The starting design is a 68-residue helical minibinder modelled against a Zn-dependent protease.

Target sequence: MIRISREEFEEAVDDALDSLPEEVARTIAESNVAILIQEEPTPEQSGGSELLGLYEGIPLDQRSVFQGYAQPDRIFIFRGPLQRHASSREHLVEEIAVTVLHEIGHLFGISDARLHELGWG

Starting binder sequence: SEEEKAKRRLLRILERLAEILKKRGVSPERIVRVLKHFYIIIRALFGEPGMSEEEVRKEAEKIVKRGQ

The two are predicted to dock like this:
Amino acid sequence: MIRISREEFEEAVDDALDSLPEEVARTIAESNVAILIQEEPTPEQSGGSELLGLYEGIPLDQRSVFQGYAQPDRIFIFRGPLQRHASSREHLVEEIAVTVLHEIGHLFGISDARLHELGWG
Amino acid sequence: SEEEKAKRRLLRILERLAEILKKRGVSPERIVRVLKHFYIIIRALFGEPGMSEEEVRKEAEKIVKRGQ
């Protein structure tokens, strides 16, 4: 298991977010999405399997008439699973960036199927 | 052209991300993999920026090798 401090983990997440184009960064800021680092997923979040990240919310293209009452979107990045998944510190930093980008894709309504079509993996 | 402008913008973004990862001690090979995934997100969000996956890989390798 590769271990870095929570502070180092947060910095890696921030670095990935800071790399985004200004237009995307502005949309994220205006979406009121909370980006949360959580140690372990709950069984309800993961369905009992290892999960690296999770987007919970209503994608921007699916918002209902009650948009003003909707709970904030949340992106979870799971520190425990990522540290267990990684084979080196370098691999951990890589996987954090990849996981953050993946969940940003979901915020924008990009499906896993669409990502695979474009070469994700 | 508009295609050339899109490519230049993409290259600047990739260079910024590569520099961040390099400061974190990430190896060139792993940096290239992150840049590939980043490109996929940009492609999905903004359409094709005029670079193939192989062109992006080659430019990423150049960025990583560029003298510091």

Binder helix 1 runs along target residues E11 to P21. Helix 2 begins at the target's acidic E90 and E94, then lays mostly nonpolar side chains across target V98, L101, F108, I110, L118 and W120. All structures and binding effects here are model predictions, and experiments might show otherwise. Each mutant is made from the running best, initially the starting design, and compared with it. Replacements carry forward only where stated.

The first mutant is F38D+R43M. Binder F38 rests on target P21 and L101, and R43 on target L118. The predicted direction of binding is steeply downward. No reliable pose emerges. Burying a carboxylate where a phenyl ring met nonpolar side chains is probably costly, although the two replacements are not tested apart.

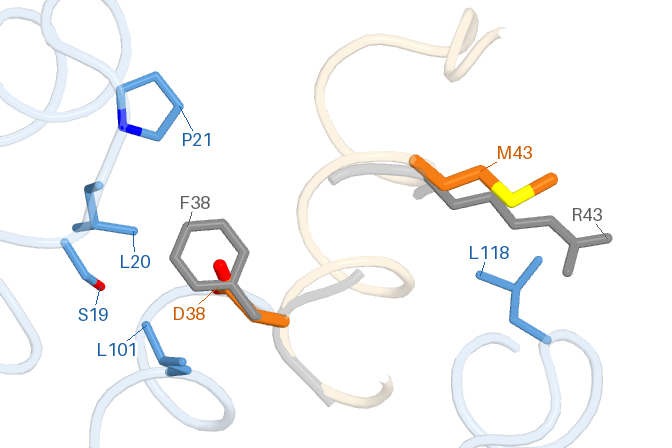
F38D+R43M near target S19, L20, P21, L101 and L118, with old side chains gray, new ones orange and target residues blue. Here and below, any dashes link polar atoms that lie close in one sampled model; the text goes by what most predictions agree on, which may be fewer bonds.

In I20M+R30L, the original I20 touches target D15, while R30 lies against target E90, H91 and E94 and forms a salt bridge with E94. The computed binding verdict is strongly unfavorable. The binder cannot be placed with confidence. Leucine offers no charge to this acidic patch, a plausible cause, but the methionine may contribute.

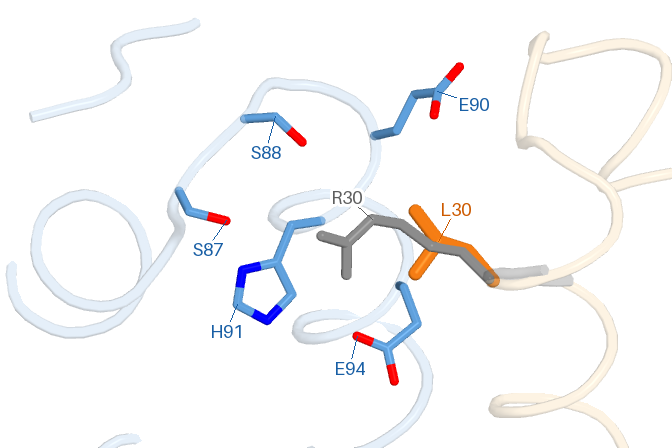
R30L beside target S87, S88, E90, H91 and E94.

H37N+I41F alters the middle of helix 2, where H37 contacts target V98 and W120, and I41 contacts target L101 and W120. With this pair, the binder is predicted to hold the target far less firmly. Its position becomes uncertain. Asparagine may cover too little of the nonpolar surface, phenylalanine may crowd it, or both.

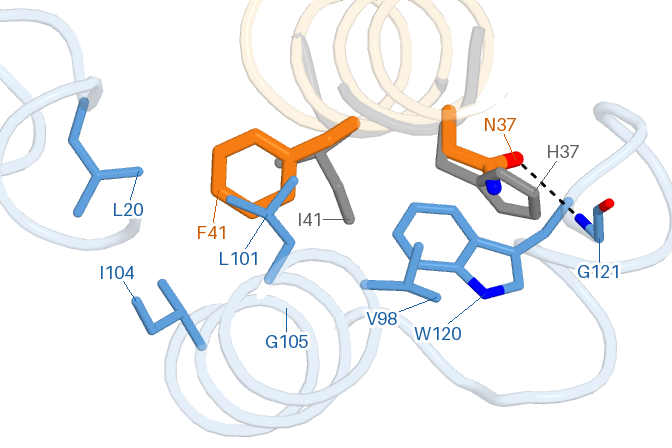
H37N+I41F among target L20, V98, L101, I104, G105, W120 and G121.

I20K replaces the helix 1 isoleucine that lies against target D15. Predicted binding moves sharply upward, and this mutant becomes the running best. K20 also lies against D15, with no salt bridge evident, so the contacts alone do not explain the gain. A positive, flexible side chain probably suits the neighborhood of target D15 and D18 better than a hydrocarbon does.

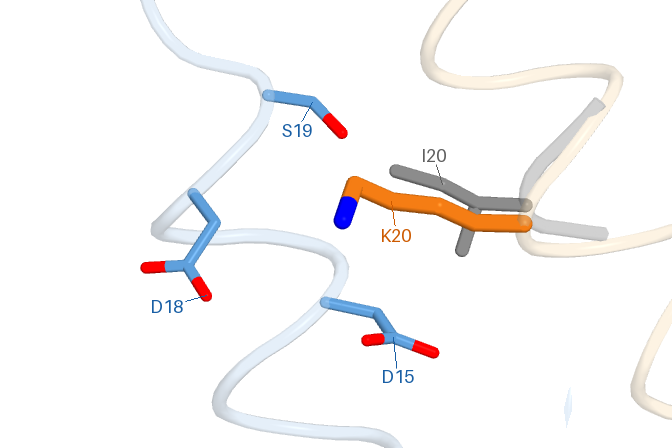
I20K beside target D15, D18 and S19.

G25Y+V34H changes a loop glycine that grazes target E90 and a helix 2 valine seated on target E94 and A97. For this pair, the modelled binding verdict is strongly unfavorable. Y25 spreads over target E90, V93 and E94 and hydrogen-bonds to the E94 backbone, while H34 retains only A97. Other contacts form, including a salt bridge from binder R33 to target E95, but binder K20 leaves target D15 and binder R24 loses its bridge to target E11. The added bulk may shift helix 1 off its acidic partners.

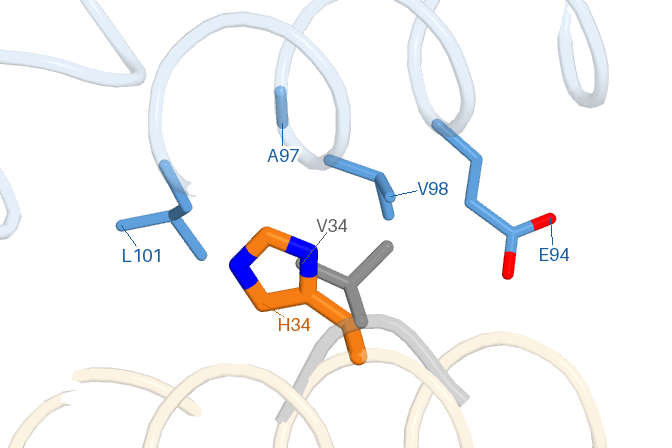
V34H beside target E94, A97, V98 and L101.

In S27Y+I40V, the loop serine being replaced hydrogen-bonds to target E90 through backbone and side chain, and I40 in helix 2 covers target L118, G119 and W120. With these replacements, the binder is expected to grip much less firmly. Y27 leans on E90 without those bonds. V40 keeps the isoleucine's partners and adds target L115, and binder R43 gains a hydrogen bond to the target L118 backbone. The lost loop bonds or a looser fit of the smaller valine could be responsible.

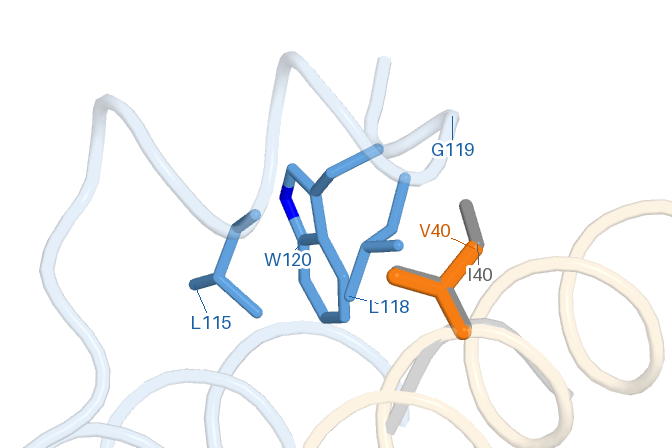
I40V beside target L115, L118, G119 and W120.

K36R+I41L acts on helix 2, where K36 hydrogen-bonds to the backbone of target G119 and I41 meets target L101 and W120. The direction of predicted binding is upward, and both replacements join I20K in the running best. R36 reaches the backbones of target G119 and G121. L41 keeps L101 but not W120, and binder R43 no longer rests on target L118. Arginine's broader hydrogen bonding or leucine's different branching may help, but neither is isolated.

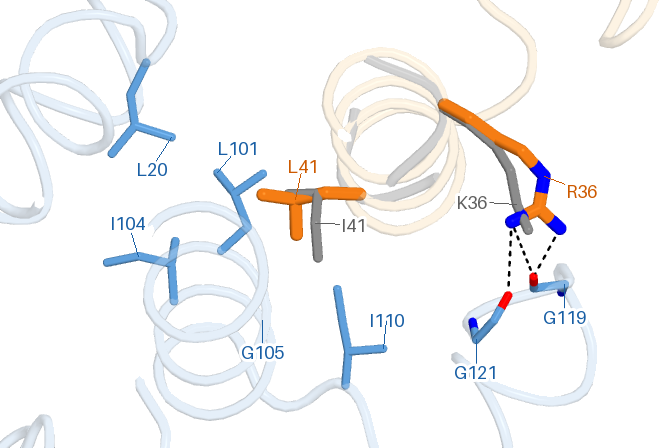
K36R+I41L among target L20, L101, I104, G105, I110, G119 and G121.

R30D replaces the helix 2 arginine that contacts target E90 and H91 and pairs with target E94. Looking at R30D, the predicted binding verdict is strongly unfavorable. D30 puts a negative charge close to E94. Binder S27 also loses its hydrogen bonds to target E90, and binder R16 its packing against target S19. Exchanging attraction for repulsion is the likely cause, and a need for positive charge here would also fit the mutant containing R30L.

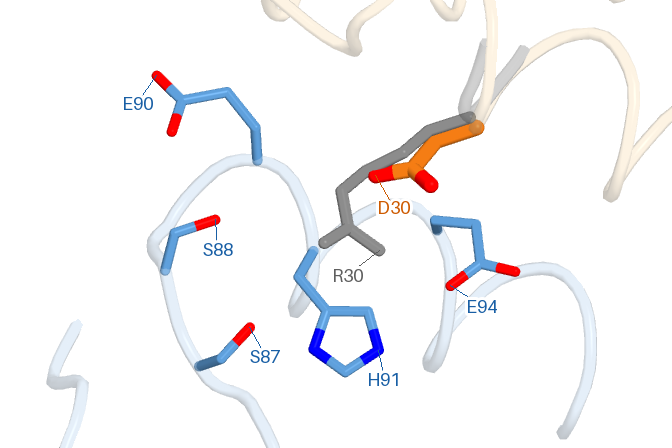
R30D beside target S87, S88, E90, H91 and E94.

G25Y+A44S involves the loop glycine at the edge of target E90 and a helix 2 alanine resting on target I110. With both changes, the binder holds the target less firmly in the model. Y25 now only brushes target R89 and E90, and S44 stays on I110. The contacts reveal little, although a hydroxyl may be poorly suited to that nonpolar neighbor.

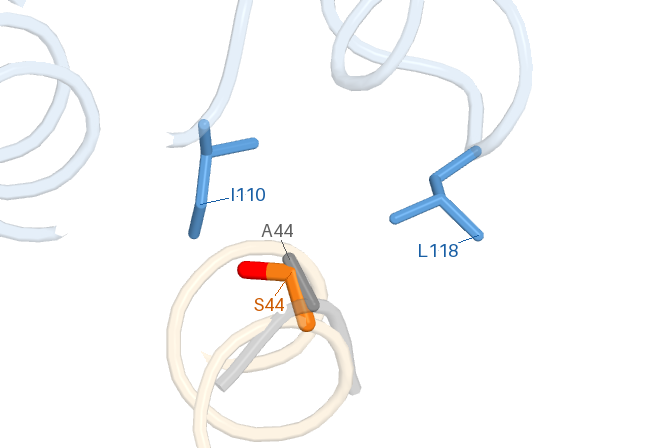
A44S beside target I110 and L118.

A44Q changes only that alanine, whose partner is target I110. The computed direction of binding is downward. Q44 keeps I110, reaches target L118 and hydrogen-bonds to target R114, while binder F46 gains target P21. These additions do not account for the decline. Fitting a larger polar group against I110, and stripping away its water, may cost more than the new bond returns.

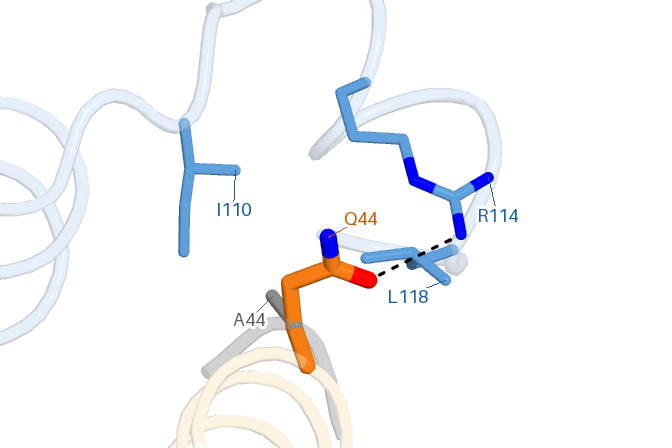
A44Q beside target I110, R114 and L118.

H37I replaces the helix 2 histidine that sits on target V98 and W120 and hydrogen-bonds to the target G121 backbone. The verdict on predicted binding is unfavorable. I37 retains only W120. Binder V34 leaves target A97, and binder R36 loses its bonds to target G119 and G121. Histidine seems to combine a flat packing surface with a polar edge that secures the target's C-terminus, which isoleucine cannot do.

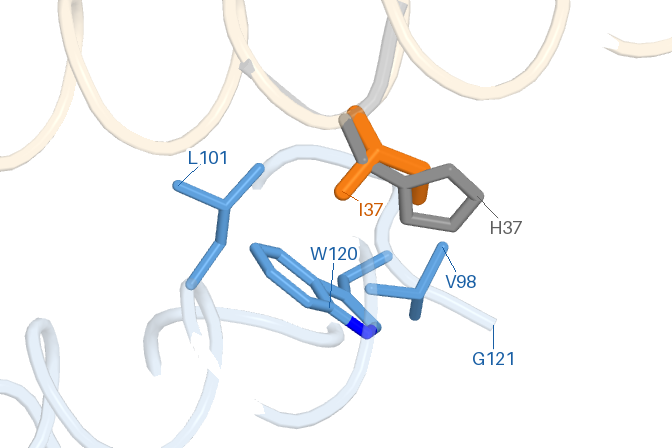
H37I beside target V98, L101, W120 and G121.

I40Y+A44T alters successive turns of helix 2, with I40 on target L118, G119 and W120, and A44 on target I110. This mutant is predicted to hold the target far less firmly. Y40 touches only L118, and T44 remains on I110. Binder R16 loses target S19, and binder R36 its bond to target G119. Tyrosine may be too large for the isoleucine's seat, and threonine again brings a polar group to position 44.

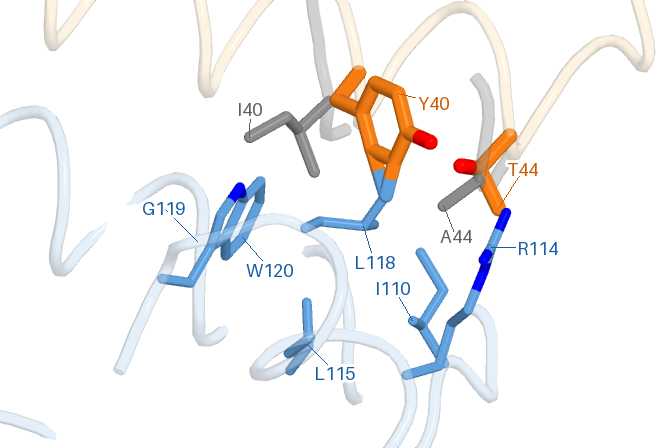
I40Y+A44T among target I110, R114, L115, L118, G119 and W120.

R16S replaces a helix 1 arginine that lies against target S19 and hydrogen-bonds to its backbone. Predicted binding shows no clear movement either way, and the running best keeps R16. S16 makes no lasting contact with the target. The arginine's interactions apparently add little, perhaps because water satisfies that backbone about as well.

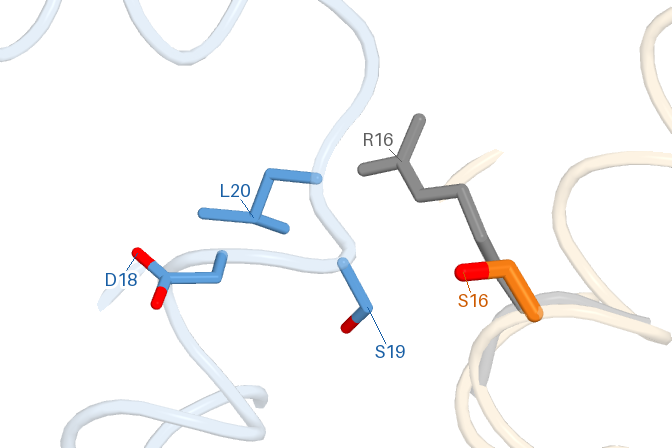
R16S beside target D18, S19 and L20.

In R24N+L41I, the original R24 of helix 1 touches target E11 and V93 and forms salt bridges with target E11 and D15, while L41 rests on target L101. The modelled binding verdict is strongly unfavorable. N24 keeps V93 and hydrogen-bonds to D15 and, through its backbone, to target R89. I41 contacts target L101 and W120, and binder R16 loses target S19. Neutral hydrogen bonds probably substitute poorly for the salt bridges, though the return to isoleucine may share the cost.

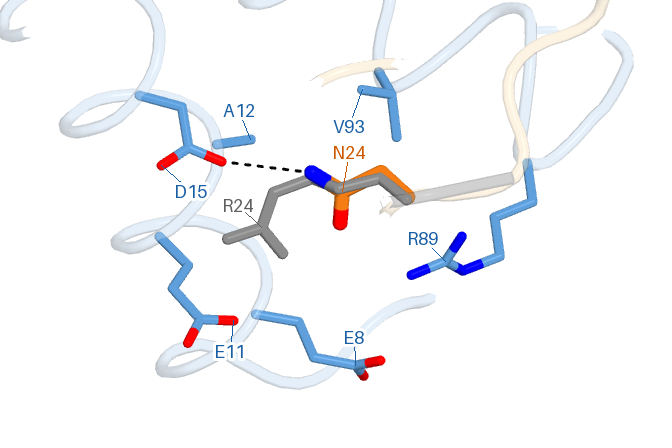
R24N among target E8, E11, A12, D15, R89 and V93.

R16I+V26E changes the arginine bonded to the target S19 backbone and a loop valine lying on target V93. With this pair, the binder's expected hold is much weaker. No dependable pose is obtained. Since serine is tolerated at position 16, suspicion falls on E26, which would bring negative charge to V93 and near target E90 and E94. An effect of the isoleucine cannot be excluded.

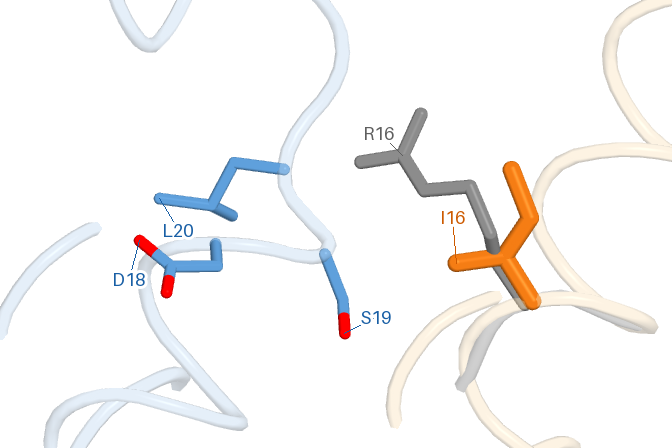
R16I laid onto the pose of the running best, beside target D18, S19 and L20.

I13L+R36M spans both helices: I13 sits on target P21, and R36 hydrogen-bonds to the backbones of target G119 and G121. The predicted direction of binding is upward, and both replacements enter the running best. L13 stays on P21, whereas M36 has no persistent target partner. Binder K20 now also touches target D18, and binder R43 hydrogen-bonds to the target L118 backbone. The bonds from position 36 thus appear dispensable. Leucine and methionine both suit helices and may subtly improve the seating, but their shares are unresolved.

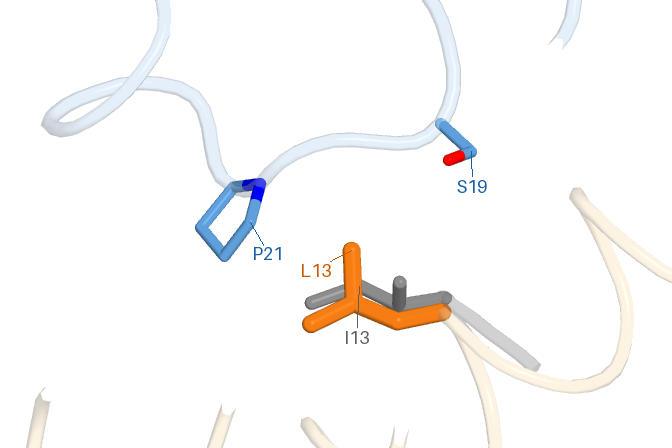
I13L beside target S19 and P21.

H37M+L41Y replaces the histidine that meets target V98, W120 and the G121 backbone, along with the leucine on target L101. Looking at this pair, the computed binding verdict is strongly unfavorable. The model finds no convincing placement. Methionine lacks histidine's polar ring, and tyrosine may overfill the space at L101, as suggested for phenylalanine.

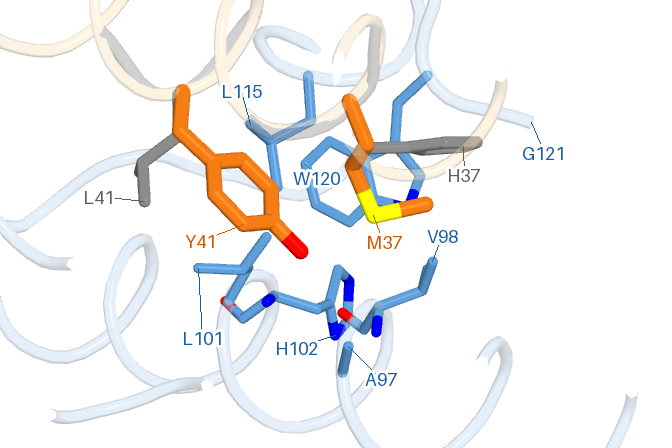
H37M+L41Y laid onto the pose of the running best, among target A97, V98, L101, H102, L115, W120 and G121.

The best design overall differs from the start by I13L+I20K+K36M+I41L. It is predicted to bind far better than the starting design, and its interface is modelled with confidence.

Final binder sequence: SEEEKAKRRLLRLLERLAEKLKKRGVSPERIVRVLMHFYILIRALFGEPGMSEEEVRKEAEKIVKRGQ

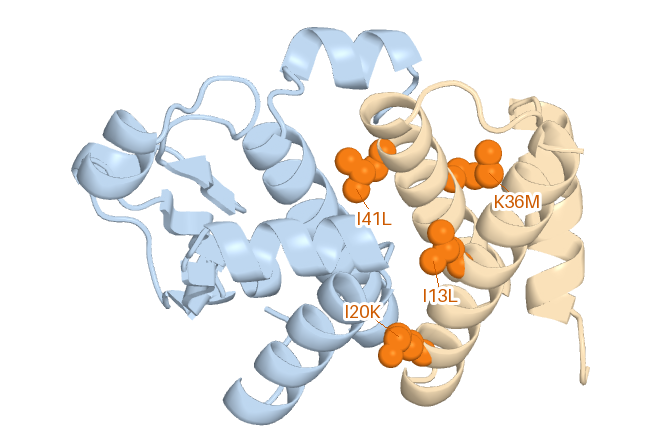
The whole final complex, with the target pale blue, the binder pale orange and side chains that differ from the start as orange spheres.

The predictions favor a binder that meets this target's acidic patches with positive charge. Binder K20 lies by target D15 and D18, R24 pairs with target E11 and D15, and R30 and R33 pair with target E94. Single replacements support this most directly at positions 20 and 30. Arginine is not needed everywhere, as positions 16 and 36 both tolerate its loss.

On the nonpolar surface, the predictions favor closely sized hydrophobic side chains: binder L13 on target P21, V26 on V93, V34 on A97, F38 and L41 on L101, I40 on L118 and W120, and a small A44 on I110. Binder I42, L45 and F46 extend this face but are untested. Histidine is preferred at position 37, where it both packs and hydrogen-bonds.

The clearest things to avoid are negative charge at binder position 30, a long polar residue at 44 and an aliphatic one at 37. Paired replacements also argue, less directly, against acids at 26 and 38 and bulky rings at 25, 27, 34, 40 and 41. Matching charge and size is a better guide to predicted binding here than adding contacts.